The target was an HTH merR-type domain-containing protein: MQVVGSADARAIAGLSHNRLREWTGRRGLVEPDIPASGKGTQARFSWRTLLMLRLAKSLQDDLGVELFAHKQNLRSIQKALQGETVRALWDKAAVLSLTHGASLVQETDLMALSQHATIVIALQPHLREIVTDLGAAEPTMQLPLFPVSSIR

The starting design was a 67-residue minibinder: GILEERLGPNHTISIERAPDADGRMRLRVVIRAPNIVVLLPPATEEQLRMNYSRMRRKAYRLLRRAQ

Here is the predicted structure of the unmutated complex.
Amino acid sequence: MQVVGSADARAIAGLSHNRLREWTGRRGLVEPDIPASGKGTQARFSWRTLLMLRLAKSLQDDLGVELFAHKQNLRSIQKALQGETVRALWDKAAVLSLTHGASLVQETDLMALSQHATIVIALQPHLREIVTDLGAAEPTMQLPLFPVSSIR
Amino acid sequence: GILEERLGPNHTISIERAPDADGRMRLRVVIRAPNIVVLLPPATEEQLRMNYSRMRRKAYRLLRRAQ
């Protein structure tokens, strides 16, 4: 599994040193894949954890959300990401409610959202940036059984 | 949406139809930013009028924090 250190994680997630340290330290909002062990070591972050950092940044910067109020939601999403692939998540969104938890849902299923206040974050824009920054290929459409010459 | 209002370069607020828990069609406030959407619970027209100013003000504060 590819992991990056704190400097790269900050660049990819768009975070200051203080915010990364705060969110992965005492507040425990997002757990690093490999925690720092003290003496000159750095925490390391997988692409799934980088996604969590970008989601948390969006909640705070775009909506003014108090992230600590969503700590269990962030932990639930991070747990739900384990074992997932970029392709499996490409068309999904994270859905968060203070009173009703958090989950990952297909974007096409968003019309049946709950009867309470709900935050919806599309994953694809974040995944696209992470994939680009890590030098990986984006998921492609399934290859056709026959050649297709004119469709993008 | 039924009504859409731009609150800044990256934020809109709109009113959309949505069913409540009993299946009755109601109105719902939706706040959109580029990668994030907030869906408020379905409400009657009267409830919406009572809450719209508060929701619009919250969206405006988010605009000030977004670049």
């Amino acid at each position: 599994m590819q992991v990056v250190g704190s400097a790269d994680a900050r660049a990819i997630a768009g975070l200051s040193h203080n915010r990364l340290r705060e969110w992965t330290g005492r507040r425990g909002l997002v757990e690093p894949d490999i925690p720092a062990s003290g003496k000159g070591t750095q925490a390391r972050f997988s692409w799934r954890t980088l996604l969590m950092l970008r989601l948390a940044k969006s909640l705070q910067d775009d909506l003014g959300v108090e992230l600590f109020a969503h700590k269990q939601n962030l932990r639930s999403i991070q747990k739900a990401l384990q074992g997932e692939t970029v392709r499996a998540l490409w068309d999904k969104a994270a859905v968060l409610s203070l009173t009703h938890g958090a989950s990952l849902v297909q974007e096409t299923d968003l019309m049946a959202l709950s009867q309470h206040a709900t935050i919806v974050i599309a994953l694809q824009p974040h995944l696209r940036e992470i994939v680009t920054d890590l030098g990986a290929a984006e998921p492609t459409m399934q290859l056709p059984l026959f050649p297709v010459s004119s469709i993008r | 949406g039924i009504l859409e209002e731009r609150l800044g370069p990256n934020h809109t607020i709109s009113i959309e139809r949505a069913p409540d828990a009993d299946g009755r069609m109601r109105l719902r406030v939706v706040i959109r930013a580029p990668n994030i959407v907030v869906l408020l619970p379905p409400a009657t027209e009267e409830q919406l009028r009572m809450n719209y100013s508060r929701m619009r003000r919250k969206a405006y504060r988010l605009l000030r924090r977004a670049q």

The site comprised the end of a target helix, around Asp62 and Leu63, and a target strand, Thr118 to Ala122, with the loop preceding it. Binder Val37 and Leu39 paired with that strand through backbone hydrogen bonds. Binder Ile36, Val38 and Leu62 lay against target Leu63, while binder Pro41 and Pro42 rested on the loop. All structures and outcomes reported here came from computational prediction, not measurement, and real binding may differ.

The first trial, Ile36Val, came out ahead of the starting design in the prediction. The smaller loop residue kept isoleucine's contacts with target Leu63 and Ile121, added packing against Ser58 and Asp62, and made a backbone hydrogen bond to Asp62. Binder Asn35 traded its bond with target Ala122 for one with Asp62, suggesting that the loop had settled toward the helix. This variant became the current lead.

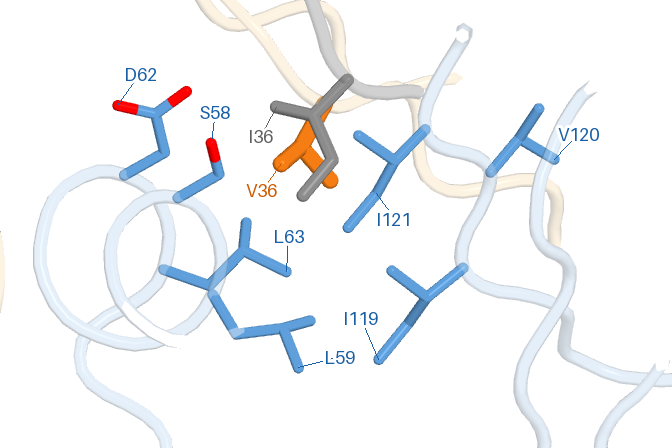
Ile36Val near target Ser58, Asp62, Leu63 and Ile121, with the old side chain gray, the new one orange and target residues blue. Here and below, any dashes link polar atoms that lie close in one sampled model; the text goes by what most predictions agree on, which may be fewer bonds.

Leu40Gln/Ser53Ala/Leu62His finished far ahead, and all three substitutions were carried forward. On the binder helix, Leu62 had touched only target Leu63, whereas His62 lay against target Asp62, Leu63 and Gly64 and hydrogen bonded to the backbone of Asp61, Asp62 and Gly64. Binder Gln40 largely gave up leucine's contact with target Ala117, and position 53 stayed off the interface. Histidine plausibly suited the exposed backbone at the helix end, although this trial did not isolate its contribution.

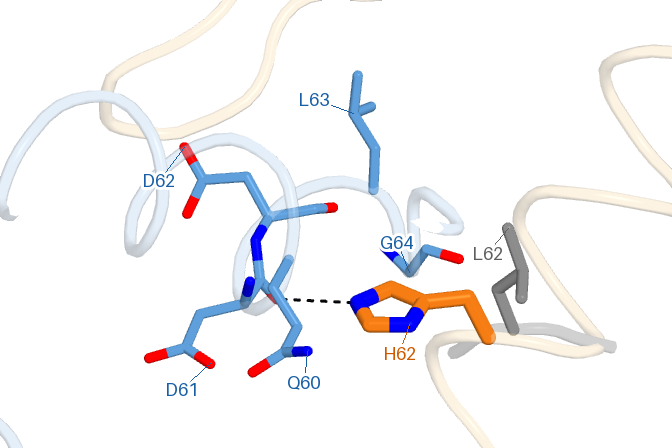
Leu62His beside target residues Gln60 to Gly64.

Asn35Arg moved the design ahead again and joined the current lead. Arginine preserved this loop position's backbone bond to target Asp62 and its contact with His126, while adding a salt bridge to Asp62 and packing against Ser58 and Asp62. These additions may have outweighed the like charge of target Lys57 nearby.

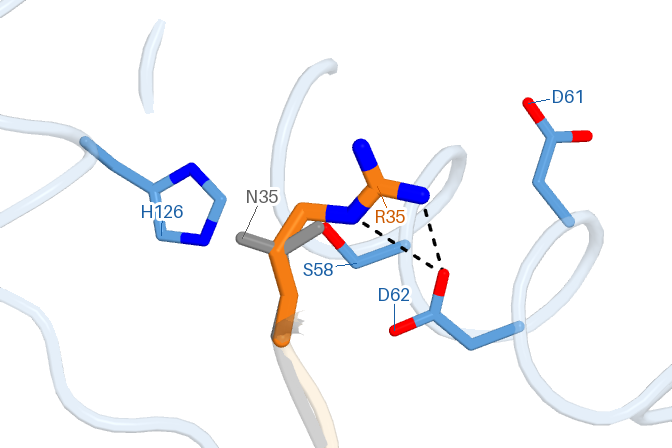
Asn35Arg with target Ser58, Asp61, Asp62 and His126.

Asn51Glu fell far behind in the prediction. Asn51, on the binder helix, had made no stable contact with the target, yet the variant could not be placed reliably. The contacts did not explain this result.

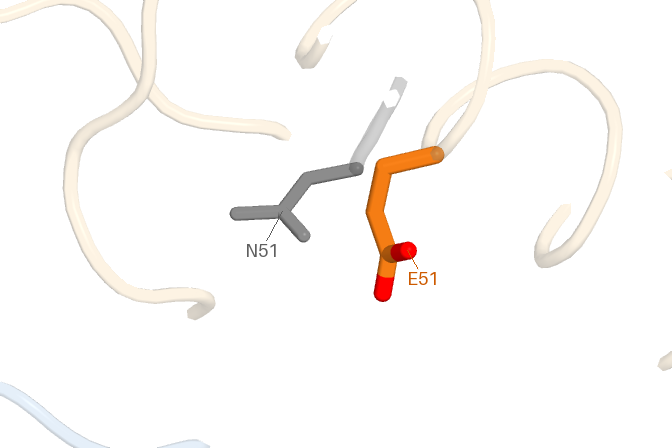
Asn51Glu, with no target residue near enough to be shown.

With Leu39Val, the design came out far behind. Leu39 had paired with the backbone of target Thr118 and laid its side chain against Leu113 and Val120. The variant gave no dependable complex, perhaps because valine was too short to span that hydrophobic patch.

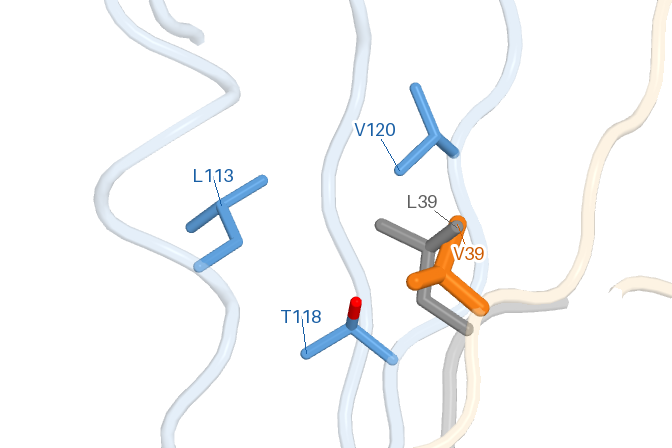
Leu39Val facing target Leu113, Thr118 and Val120.

His11Gly ended behind the current lead. From a binder strand, His11 had hydrogen bonded to the backbone of target Asp62, whereas glycine made no lasting contact. Other contacts shifted, and the backbone bonds from binder Pro19 and Ala21 to target Gln115 disappeared. Losing a polar side chain at the target's helix end was a likely cause.

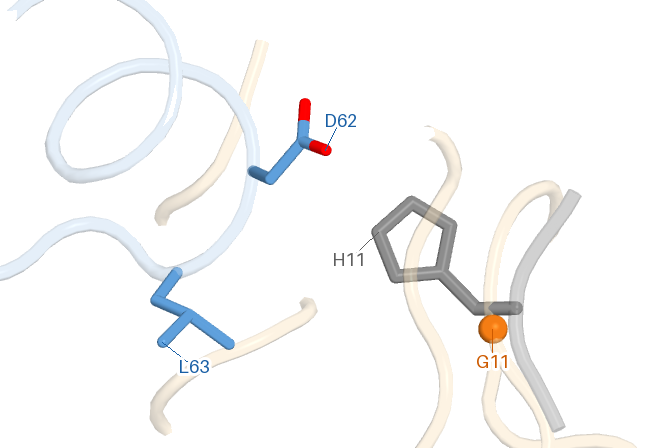
His11Gly next to target Asp62 and Leu63.

The prediction put Pro41Glu far behind. Pro41 had rested against target Gln115, His116 and Ala117, but glutamate only grazed Leu113, Ser114 and Gln115. Binder Gln40 took up contact with target His116 and Ala117, while binder Pro19 and Ala21 lost their bonds to Gln115. A flexible, charged side chain probably could not reproduce the way proline's ring shaped the binder loop and fitted the target surface.

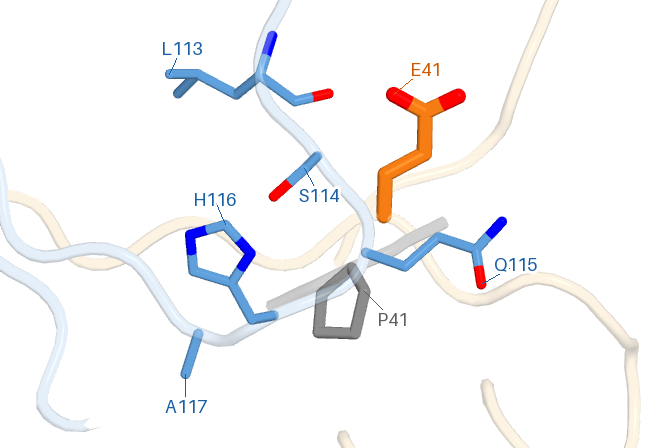
Pro41Glu along the target loop from Leu113 to Ala117.

Asp20Glu/Leu39Lys/Gln40Asn landed far behind, with no trustworthy placement on the target. Binder Asp20 and Gln40 had only brushed target Gln115 and Ala117, respectively, whereas Leu39 had packed against target Leu113 and Val120. A charge at that nonpolar patch was the likeliest cause, though the substitutions were not tested separately.

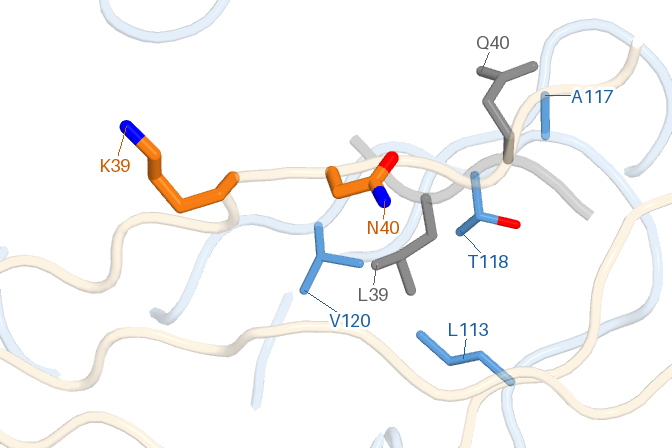
Leu39Lys/Gln40Asn, superimposed on the current lead's pose, with target Leu113, Ala117, Thr118 and Val120.

His11Tyr/Ile31Leu/Pro34Arg came out about level and was not kept. Tyrosine preserved histidine's hydrogen bond to the backbone of target Asp62, and Leu31, like isoleucine, scarcely reached target Leu63. Arg34 retained proline's packing against target Asp62 and added a salt bridge to it, while binder Arg35 gained one to target Glu129 but left Ser58. The extra charge pairing brought no net benefit in this combination.

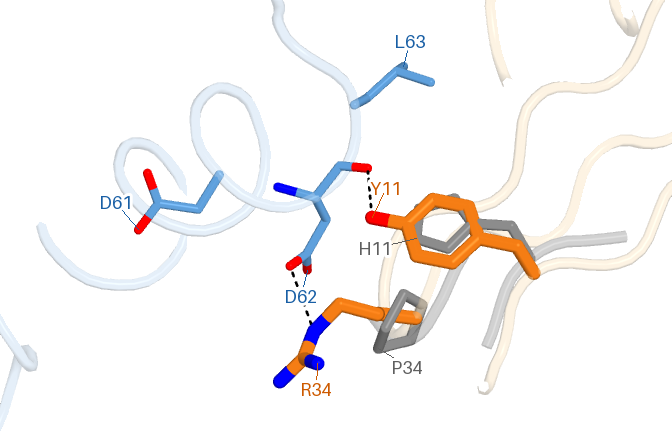
His11Tyr/Pro34Arg around target Asp61, Asp62 and Leu63.

Pro41Val left the design far behind. No reliable binding arrangement was predicted, so valine's contacts could not be assessed. A small nonpolar side chain was apparently not enough to replace proline against target Gln115, His116 and Ala117, which pointed to the ring's shape or its restraint on the backbone.

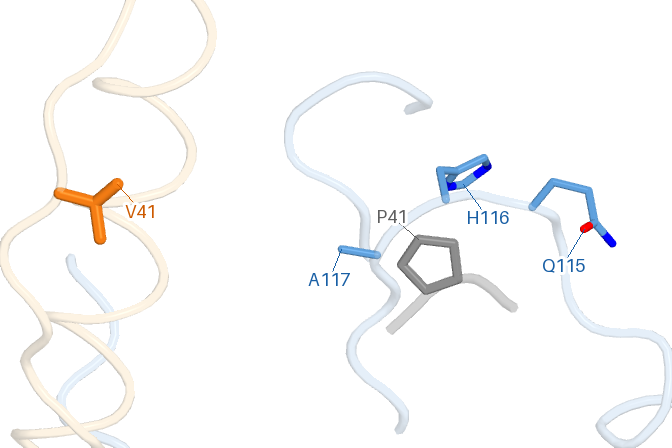
Pro41Val, overlaid on the current lead's pose, with target Gln115, His116 and Ala117.

Pro19Ser made essentially no difference to the prediction, and the current lead stood. This strand position hydrogen bonded to target Gln115 through its backbone both before and after, which probably explained why the side chain could change.

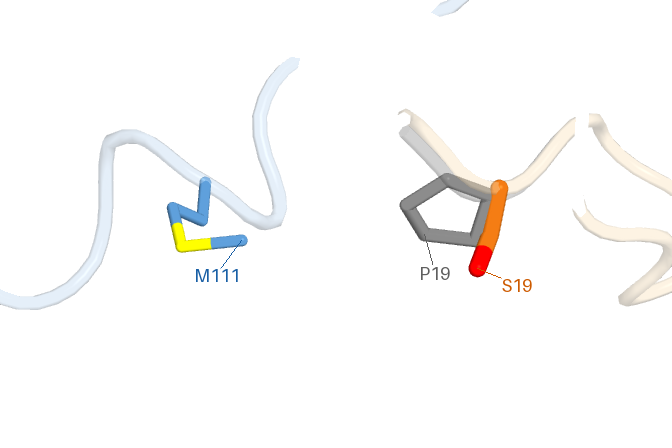
Pro19Ser near target Met111.

Pro41His came out far behind. In place of proline's close fit, histidine made only glancing contact with target Met111, Leu113, Ser114 and Gln115. Binder Gln40 gained a hydrogen bond to the backbone of target Gln115, while binder Pro19 and Ala21 lost their bonds to that residue. Charged, aliphatic and aromatic replacements had now all fared poorly, suggesting a need for proline itself.

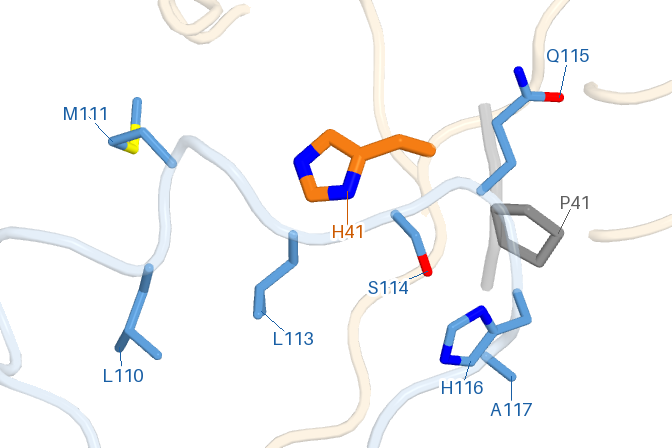
Pro41His with target Leu110, Met111 and Leu113 to Ala117.

Arg35Asn/Val37Ile/Pro42Val ran roughly even with the current lead and was not adopted. Asn35 lost the salt bridge to target Asp62 but kept the backbone bond, Ile37 maintained the strand pairing with target Val120, and Val42 lost proline's contact with target Gln115. The bonds from binder Pro19 and Ala21 to Gln115 also vanished. Neither those bonds nor the salt bridge appeared essential, although opposing effects could have cancelled.

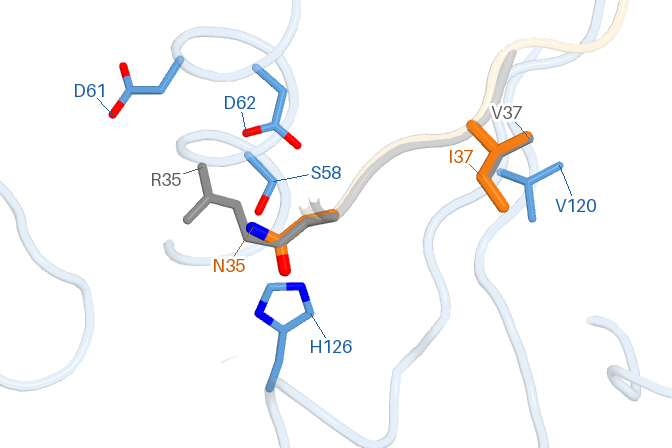
Arg35Asn/Val37Ile with target Ser58, Asp61, Asp62, Val120 and His126.

His62Tyr dropped behind in the prediction. Tyrosine packed only against target Leu63, much as the original leucine had, and lacked histidine's hydrogen bonds to the backbone of target Asp61, Asp62 and Gly64. This single substitution supported the inference that the helix end favored well-placed polar groups over aromatic bulk.

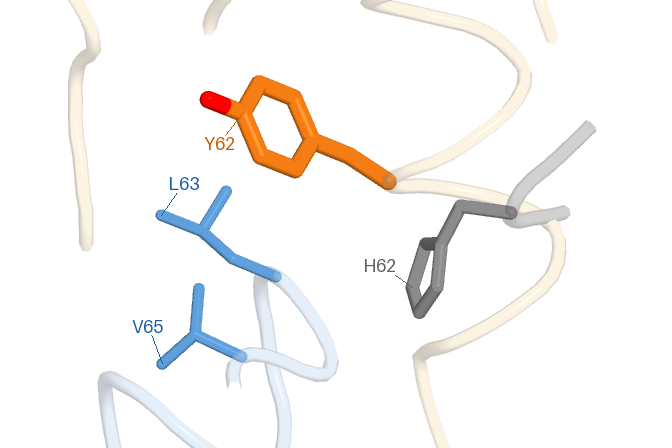
His62Tyr near target Leu63 and Val65, with the earlier binder superimposed on the variant's pose.

Leu39Gly/Pro41Tyr/Pro42Lys finished far behind and could not be positioned with confidence. It replaced the side chains that had covered target Leu113, Val120 and Gln115 to Ala117. The outcome agreed with the sensitivity already seen at binder positions 39 and 41, but could not be assigned to any one substitution.

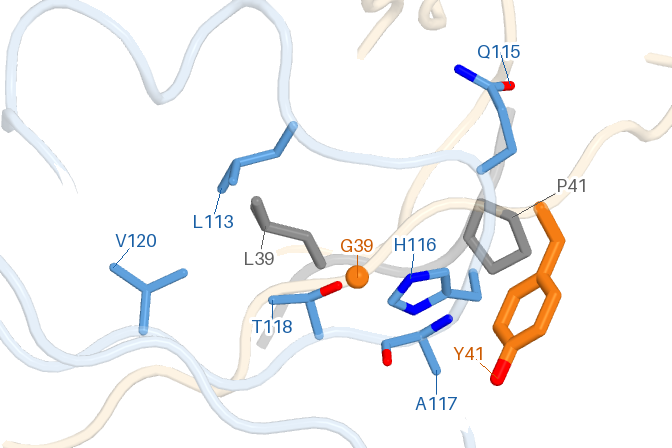
Leu39Gly/Pro41Tyr, placed on the current lead's pose, with target Leu113, Gln115 to Thr118 and Val120.

Ile31Met came out neither ahead nor behind and was not retained. Methionine, like isoleucine, only skimmed target Leu63, consistent with a strand position at the margin of the interface.

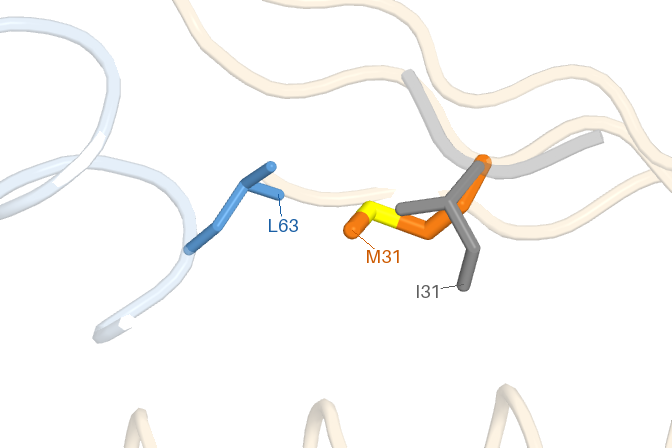
Ile31Met beside target Leu63.

Val38Thr fell far behind in the prediction. Val38, on the binder's pairing strand, had packed against target Leu63, and the variant yielded no reliable complex. Because threonine has nearly valine's shape, with a hydroxyl in place of a methyl group, polarity at a hydrophobic contact was the probable cause.

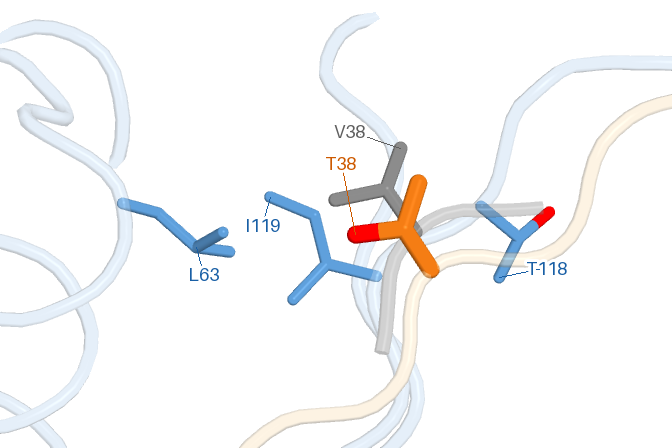
Val38Thr with target Leu63, Thr118 and Ile119.

The best design overall was the one reached in the third trial, Asn35Arg/Ile36Val/Leu40Gln/Ser53Ala/Leu62His. It came out far ahead of the starting design, with a confidently predicted interface.

Its sequence was: GILEERLGPNHTISIERAPDADGRMRLRVVIRAPRVVVLQPPATEEQLRMNYARMRRKAYRHLRRAQ

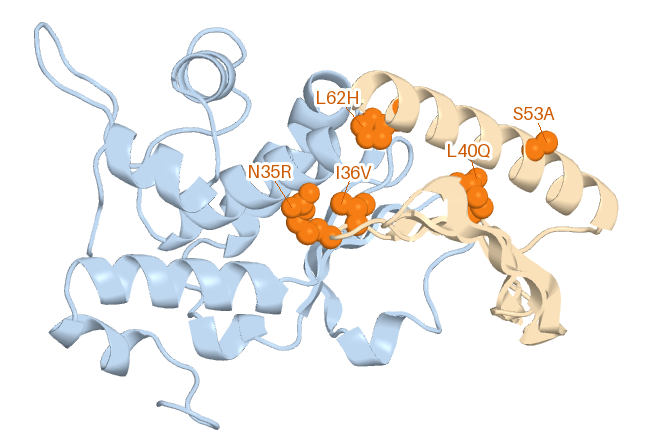
The whole final complex, with the target pale blue, the binder pale orange and side chains that differ from the start as orange spheres.

Overall, the predictions favored a binder that paired with the target strand while engaging the neighboring helix end and loop. Binder positions 37 and 39 supplied the backbone pairing, supported by nonpolar Val38 against target Leu63 and the longer Leu39 against target Leu113 and Val120. Proline was preferred at binder position 41, against target Gln115 to Ala117. At the helix end, the predictions favored a compact valine at binder position 36 and side chains able to hydrogen bond to the target backbone: histidine at 62, and histidine or possibly tyrosine at 11. Arginine at 35, opposite target Asp62, helped on its own but seemed dispensable in combination.

Binder positions 19 and 31 tolerated the substitutions tried. The predictions argued against polarity at 38, a shorter or probably a charged residue at 39, replacing Pro41, glycine at 11 and tyrosine at 62. They also disfavored glutamate at 51, even though that position lay outside the modelled interface.